Tuning an antibody against a Bremerella DUF7832 protein

The target is a DUF7832 domain-containing protein from Bremerella: MKYDDASWHYGSDNFPKDLPDAAGGTHIGMYVAWAVLSGLASSQFQEDWAELVEKLNARAIAPGEFFMAACDGKFTDEELGETGQEFTEDYFDMEGGEYIEDYEELFTEDVDSIYEIEDSWANYDQLKPVLDQRLADWKEHAE

The starting binder is an antibody Fv: VH: EVQLQQSGPELVKPGASVKISCKASGYPFTLYKMNWMKQSPEKSLEWIGEIRPSTGTTTDNQKFKAKATLTVDKSSSTAYMQLKSLTSEDSAVYYCARSRLDYWGQGTSVTVSS VL: DIVLTQSPASLAVSLGQRATISCRASESIKGLPVGGMQWYQQKPGQPPKVLIYAASKLASGVPARFSGSGSGTDFSLNIHPVEEDDIAMYFCQQYDKKPYTFGGGTKLEIK

Predicted starting complex, target first:
Amino acid sequence: MKYDDASWHYGSDNFPKDLPDAAGGTHIGMYVAWAVLSGLASSQFQEDWAELVEKLNARAIAPGEFFMAACDGKFTDEELGETGQEFTEDYFDMEGGEYIEDYEELFTEDVDSIYEIEDSWANYDQLKPVLDQRLADWKEHAE
Amino acid sequence: EVQLQQSGPELVKPGASVKISCKASGYPFTLYKMNWMKQSPEKSLEWIGEIRPSTGTTTDNQKFKAKATLTVDKSSSTAYMQLKSLTSEDSAVYYCARSRLDYWGQGTSVTVSS
Amino acid sequence: DIVLTQSPASLAVSLGQRATISCRASESIKGLPVGGMQWYQQKPGQPPKVLIYAASKLASGVPARFSGSGSGTDFSLNIHPVEEDDIAMYFCQQYDKKPYTFGGGTKLEIK
């Protein structure tokens, strides 16, 4: 299952012409980096990309940069373990999930486009508490 | 399966208040915002506002700010909308819908009669 | 507020033919990554049902004979081929900027 693709963004007519293609993947990379750092990545993904995951843990690579390098701009269920897939299907879903709205509410009061948000650990640190809370709320929805 | 079950029809007098409930099931209630819409007899739809169940924080359409109050009860996975100072112009069908309006309740008819 | 103007208000189409409904926005609608144009079908006594999200993406469980197109201020819903089950009201709605707003609706009938 494919959740998002940077090329859907930078390839669209609405993408700001003055931004690099990588800007289409920043919002995806923030989420993917958070999932990896929160233990939601699949064992296979962690093995396949161990060197990049190590750089991510050390903050030696930015979240969006990590995503573009490890995932070639494509975010799929292959990156995630079972819990990560289930949460992502509820929260990240482009049709009705809340992730994009949380991202926009947090950042875009200061910019004209969501794609202008810098791929930085400072922005990641603002986003992380929101994602942590969403995951905690989701887990409390126990059967 | 996602379900939003609204309370039944209301017949009320001008000046009264009514509180409509929307009970959610089949999904993590606090993960998704809840929205409220008004559909007038002429079939036009208007967005009233939204509430974030995890915090109780609302974003309201300014047109309805004085008319409608949105609340939630997390323990029962239920959203509420209170309409106050009712007039005949408030007669409509009211809907709850989650997040980006992907799932809607069945609607609650409110009739204000003199 | 973004005003959405639908046309026509009423449309009669023969079975198997194409129906096209227009929605014009008073301001440009971005579409991605967050906001966009949605299309709904509403049958009498029922809530609206999403057909198209993000201007052109088919919602889960919706038949492929529904399609959406457009960008900026001009958007269209297309139904081809039209079937009896398609008799309903159709609305456009933008969720790009709050307050979210809806078009006035288009009634589809079979000739």
């Amino acid at each position: 299952m494919k959740y998002d693709d940077a090329s859907w963004h930078y390839g669209s007519d609405n993408f700001p012409k003055d931004l690099p293609d990588a800007a289409g993947g920043t919002h995806i990379g923030m989420y993917v980096a958070w999932a990896v750092l929160s233990g939601l990545a699949s064992s296979q993904f962690q093995e396949d990309w161990a060197e990049l995951v190590e750089k991510l843990n050390a903050r030696a690579i930015a979240p969006g940069e990590f995503f573009m390098a490890a995932c070639d701009g494509k975010f799929t269920d292959e990156e995630l373990g079972e819990t990560g897939q289930e949460f992502t299907e509820d929260y990240f879903d482009m049709e009705g999930g809340e992730y994009i709205e949380d991202y926009e509410e947090l950042f875009t009061e200061d910019v004209d486009s969501i794609y202008e948000i810098e791929d930085s650990w400072a922005n990641y640190d603002q986003l992380k508490p929101v994602l942590d809370q969403r995951l905690a709320d989701w887990k409390e929805h126990a059967e | 399966e996602v379900q939003l079950q609204q309370s039944g029809p209301e017949l009320v007098k001008p000046g009264a208040s009514v509180k409509i409930s929307c009970k959610a099931s089949g999904y993590p209630f606090t993960l998704y915002k809840m929205n409220w819409m008004k559909q007038s007899p002429e079939k036009s739809l208007e967005w009233i506002g939204e509430i974030r169940p995890s915090t109780g924080t609302t974003t309201d359409n300014q047109k309805f700010k004085a008319k409608a109050t949105l609340t939630v009860d997390k323990s029962s996975s239920t959203a509420y909308m209170q309409l106050k100072s009712l007039t005949s112009e408030d007669s409509a069908v009211y809907y709850c819908a989650r997040s980006r309006l992907d799932y809607w309740g069945q609607g609650t008819s409110v009739t204000v009669s003199s | 507020d973004i005003v959405l103007t639908q046309s026509p208000a009423s449309l009669a189409v023969s079975l198997g033919q194409r129906a096209t409904i227009s929605c014009r926005a008073s301001e440009s609608i971005k579409g991605l990554p967050v906001g966009g144009m949605q299309w709904y079908q509403q049958k009498p006594g029922q809530p609206p049902k999403v057909l198209i999200y993000a201007a052109s993406k088919l919602a889960s469980g919706v038949p492929a004979r529904f399609s959406g197109s457009g960008s900026g201020t001009d958007f269209s819903l297309n139904i081809h081929p039209v079937e009896e089950d398609d008799i309903a009201m159709y609305f456009c709605q933008q969720y790009d900027k709050k307050p979210y707003t809806f078009g006035g609706g288009t009634k589809l009938e079979i000739k």

The site is largely helical and strongly acidic. A target loop from Asp93 to Gly97 leads into a helix carrying Glu98, Glu101, Glu104 and Glu105. Tyr91, Arg134 and Trp138 face the heavy chain, while Ile100, Ile114 and Tyr115 face the light chain.

Numbering is sequential along each chain. Antibody residues are labelled heavy-chain or light-chain, and unlabelled residues belong to the target. All structures and outcomes here are computed predictions, untested by experiment.

The first candidate is heavy-chain S99K, in CDR-H3, where serine hydrogen-bonds to Glu98. With this substitution, binding is expected to fall sharply relative to the starting design. No reliable pose emerges. Lysine suits the site's charge, so the trouble may be a lack of room for its long side chain.

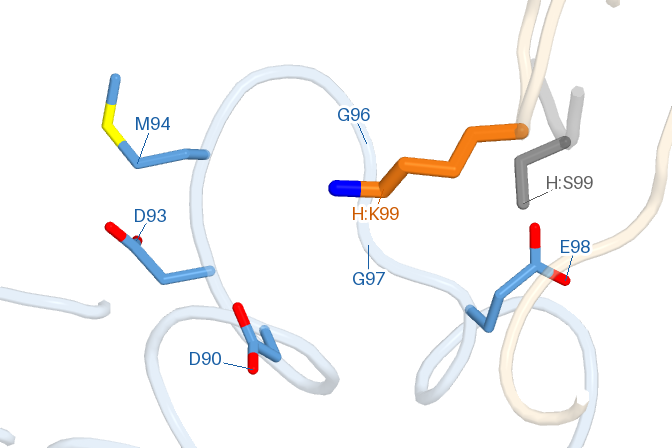
Heavy-chain S99K near target Asp90, Gly97 and Glu98, with the old side chain gray, the new one orange and target residues blue. Only one of the repeated predictions is pictured each time, with dashes for its possible hydrogen bonds; the description keeps to bonds found in a majority of the models.

Next door, heavy-chain R100D replaces an arginine that hydrogen-bonds to the backbone of Met94. The predicted verdict is strongly detrimental. Again the antibody cannot be placed with confidence. Aspartate cannot donate that hydrogen bond, and the acidic surface probably repels it.

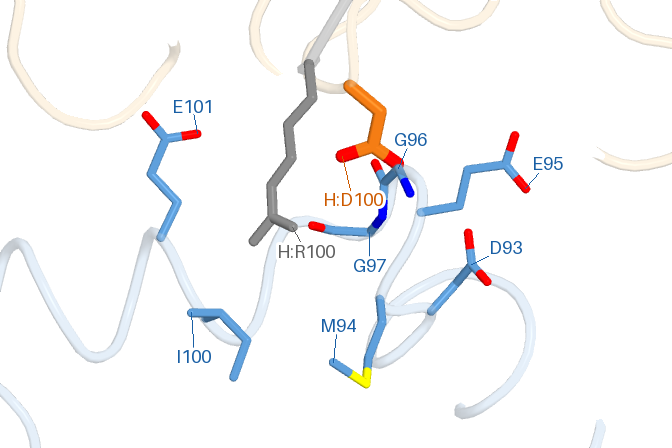
Heavy-chain R100D laid onto the earlier design's pose, near target Met94, Glu95 and Glu101.

Heavy-chain D102A changes a CDR-H3 aspartate that only grazes Gly96. It is worth a look, because it improves predicted binding. Alanine itself just brushes Glu95 and Gly96, but heavy-chain Tyr32 and heavy-chain Arg100 now rest against Gly97. Removing a negative charge may let its neighbours settle onto the acidic loop. This candidate becomes the current lead.

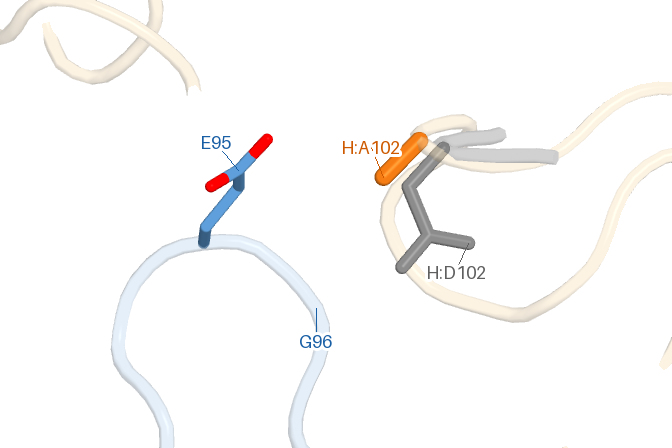
Heavy-chain D102A beside target Glu95 and Gly96.

In CDR-H1, heavy-chain L31K replaces a leucine lying against Tyr91 and Arg134. Binding is expected to drop far below that of the current lead. There is no dependable pose to inspect, but a positive charge beside Arg134 is plausibly a poor exchange for nonpolar packing.

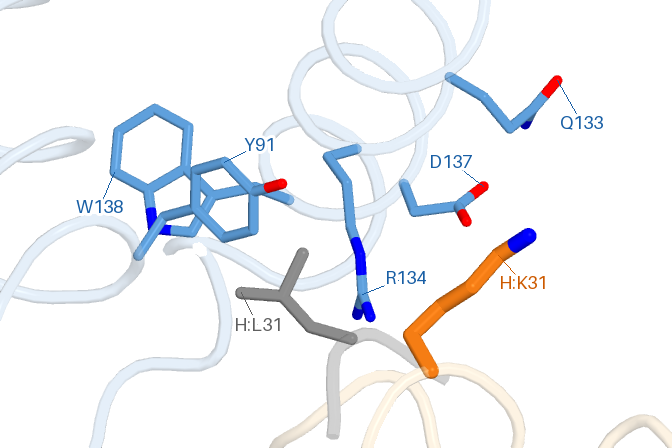
Heavy-chain L31K among target Tyr91, Arg134, Asp137 and Trp138.

Heavy-chain L31P swaps the same leucine, with its contacts to Tyr91 and Arg134, for proline. The computed effect is very harmful. Proline touches Arg134 and Asp137 and forms a backbone hydrogen bond to Arg134, but leaves Tyr91. Both results suggest that this spot prefers a nonpolar side chain long enough to reach the tyrosine.

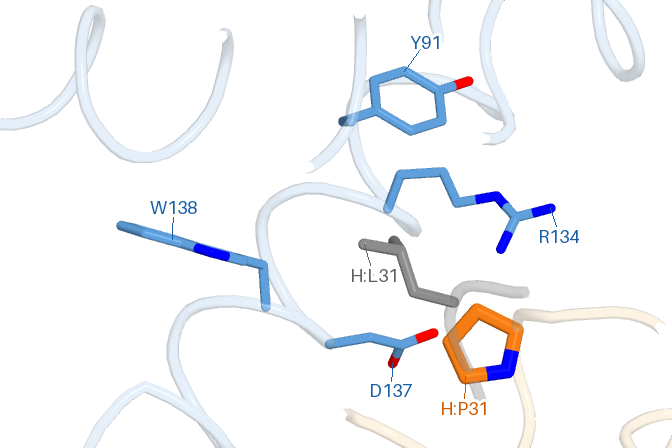
Heavy-chain L31P with target Tyr91, Arg134, Asp137 and Trp138.

Heavy-chain R100Q revisits the arginine that, in the current lead, bonds to the Met94 backbone, lies along Gly96 and Gly97, and forms a salt bridge with Glu101. The substitution impairs predicted binding. Glutamine keeps the Gly96 contact and bonds to the Gly97 backbone, but the salt bridge is gone. Taken with the aspartate result, this points to a preference for positive charge and reach.

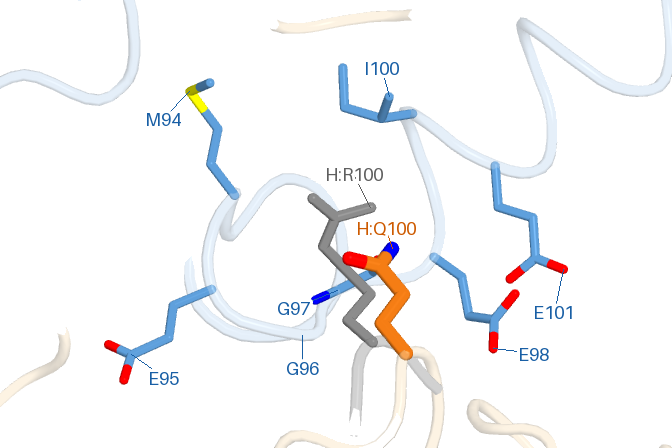
Heavy-chain R100Q alongside target Met94, Gly96, Gly97 and Glu101.

Heavy-chain R98K exchanges a CDR-H3 arginine that hydrogen-bonds to the Gly96 backbone. Binding is expected to decrease steeply. Lysine hardly reaches Gly96, and heavy-chain Pro28 loses its contact with Trp138. Since the charge is unchanged, arginine's shape and hydrogen bonding probably matter, perhaps by holding the surrounding loops in place.

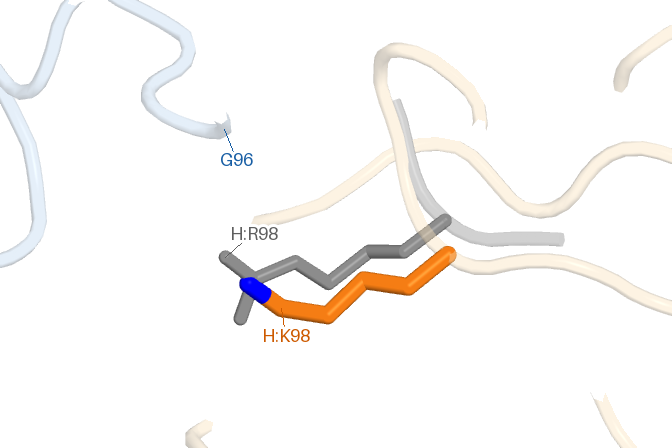
Heavy-chain R98K next to target Gly96.

Light-chain P33I alters a CDR-L1 proline nestled against His27, Ile100, Ile114 and Tyr115. The predicted verdict is beneficial. Isoleucine keeps those contacts and adds a backbone hydrogen bond to Glu104. Unlike proline it has a backbone NH to donate, which may explain the gain, although heavy-chain contacts shift too. The current lead now carries this substitution alongside heavy-chain D102A.

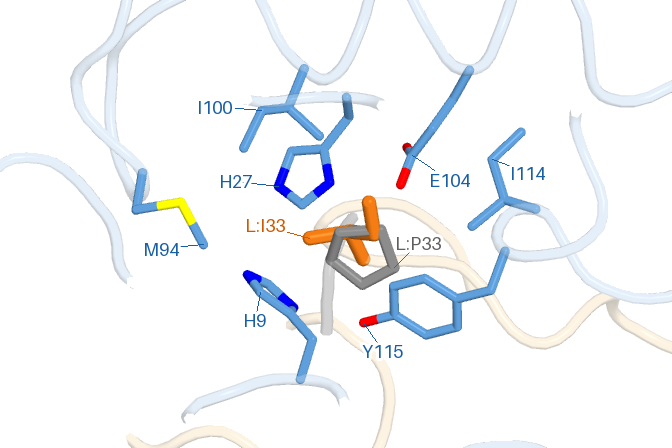
Light-chain P33I among target His27, Ile100, Glu104, Ile114 and Tyr115.

Light-chain S60Y, in CDR-L2, replaces a serine that hydrogen-bonds to Glu95 through both backbone and side chain. The change weakens modelled binding. Tyrosine retains only the backbone bond, probably because its hydroxyl sits too far out to stand in for serine's.

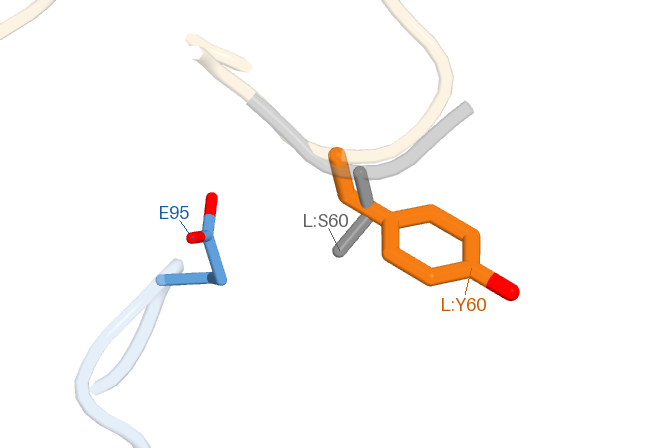
Light-chain S60Y beside target Glu95.

Back in CDR-L1, light-chain V34L lengthens a valine that touches Met94 and Ile100 and bonds through its backbone to Glu104. Binding is expected to stay about level, and the current lead is kept. Leucine makes no consistent target contact, while light-chain Lys98 gains a salt bridge with Glu101. Gains elsewhere may offset the loosened loop, but the contacts do not clearly explain the tie.

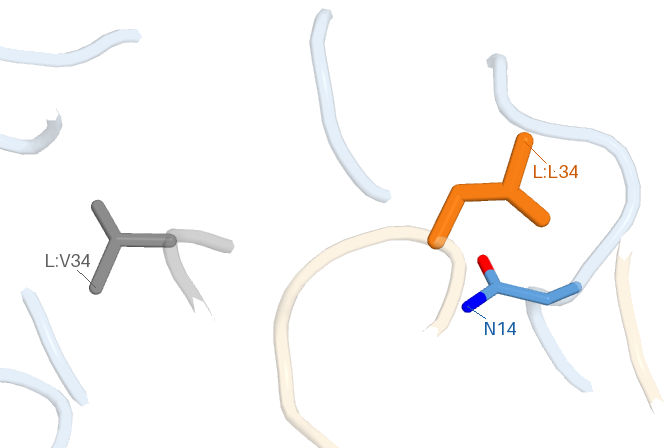
Light-chain V34L near target Asn14, with the old binder laid onto the new pose.

Heavy-chain Y32R replaces a CDR-H1 tyrosine that leans on Asp90 and hydrogen-bonds to its backbone. The computed verdict is severely detrimental. Arginine bonds to the backbones of Asp90 and Gly96, but the packing disappears, as do heavy-chain contacts with Asp137 and Glu140. The aromatic ring seems to provide a fit that added charge cannot replace.

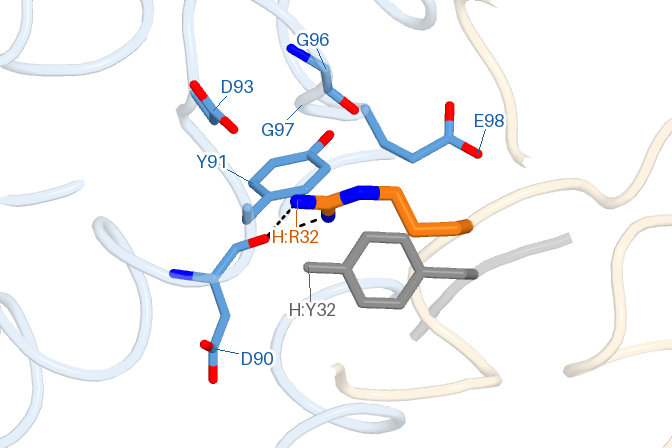
Heavy-chain Y32R with target Asp90, Tyr91 and Gly96.

Light-chain L32M changes a CDR-L1 leucine resting against Glu104. It reduces predicted binding. Methionine touches Glu104 and Thr108 and adds a backbone hydrogen bond to Asn14, so the local contacts do not explain the decline. The cost may lie elsewhere, as heavy-chain Glu50 ends up near the like charges of Glu101 and Glu105.

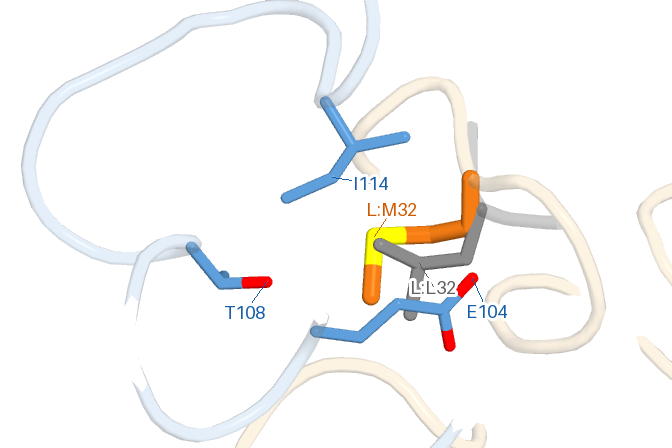
Light-chain L32M near target Glu104, Thr108 and Ile114.

In CDR-H2, heavy-chain R52D reverses the charge of an arginine that forms a salt bridge with Glu98 and lies against the similarly charged Arg134. Binding is expected to fall far below the current lead's. Aspartate pairs with Arg134, but the Glu98 bridge is lost, along with the one between heavy-chain Lys33 and Glu101. Engaging the acidic helix apparently matters more than relieving a local repulsion.

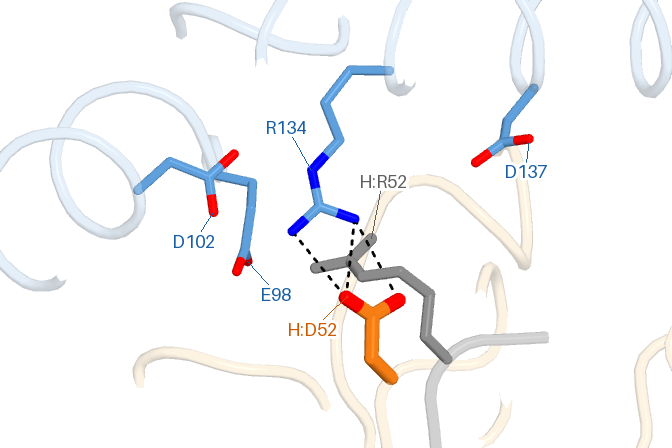
Heavy-chain R52D among target Glu98, Asp102, Arg134 and Asp137.

Light-chain Y53D replaces a framework tyrosine that sits against Glu95. The predicted effect is strongly unfavorable. Aspartate finds no lasting contact with the target. The likely cause is the loss of a broad packing surface, combined with a new negative charge near Glu95.

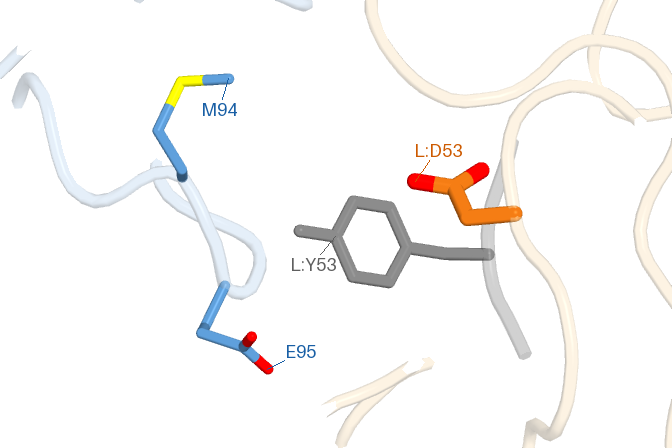
Light-chain Y53D beside target Met94 and Glu95.

Heavy-chain R52L puts a neutral side chain in place of the arginine that contacts Glu98 and Arg134. It greatly impairs modelled binding. Leucine only skims Arg134, and heavy-chain Lys33 again loses its bridge to Glu101. Both replacements at this position give up the pairing with Glu98, which suggests that it is central to the arginine's role.

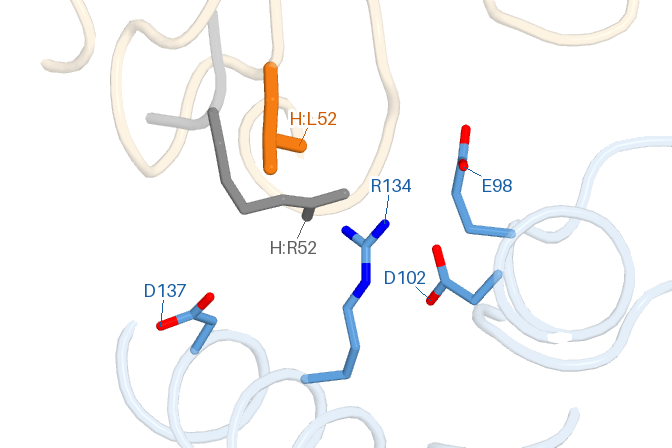
Heavy-chain R52L with target Glu98, Asp102, Arg134 and Asp137.

The best design overall combines heavy-chain D102A and light-chain P33I. It has a confidently modelled interface and is predicted to bind far better than the starting antibody.

Its sequence is: VH: EVQLQQSGPELVKPGASVKISCKASGYPFTLYKMNWMKQSPEKSLEWIGEIRPSTGTTTDNQKFKAKATLTVDKSSSTAYMQLKSLTSEDSAVYYCARSRLAYWGQGTSVTVSS VL: DIVLTQSPASLAVSLGQRATISCRASESIKGLIVGGMQWYQQKPGQPPKVLIYAASKLASGVPARFSGSGSGTDFSLNIHPVEEDDIAMYFCQQYDKKPYTFGGGTKLEIK

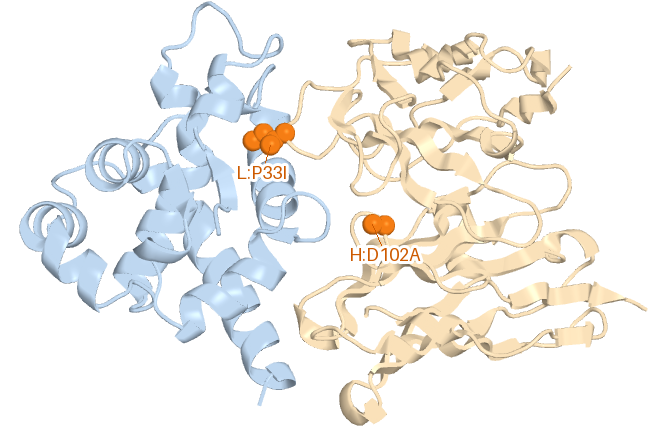
The whole final complex, with the target pale blue, the binder pale orange, and heavy-chain D102A and light-chain P33I as orange spheres.

The predictions favor a binder that meets this target's acidic centre with well-placed hydrogen-bond donors and positive charges. That means arginine at heavy-chain positions 52, 98 and 100, a small serine at heavy-chain 99, and neutral alanine over aspartate at heavy-chain 102. Heavy-chain Lys33 and light-chain Lys98 also supply salt bridges, though neither is varied here.

Around that centre, the predictions favor close packing: heavy-chain Leu31 against Tyr91, aromatic rings at heavy-chain 32 and light-chain 53, and leucine over methionine at light-chain 32. Light-chain 33 suits a hydrophobic residue with a free backbone NH, and light-chain 60 a short hydroxyl side chain for Glu95, while light-chain 34 tolerates valine or leucine. The changes to avoid are new acidic residues facing the site, bulky replacements for hydrogen-bonding serines, and positive charge added at the expense of packing.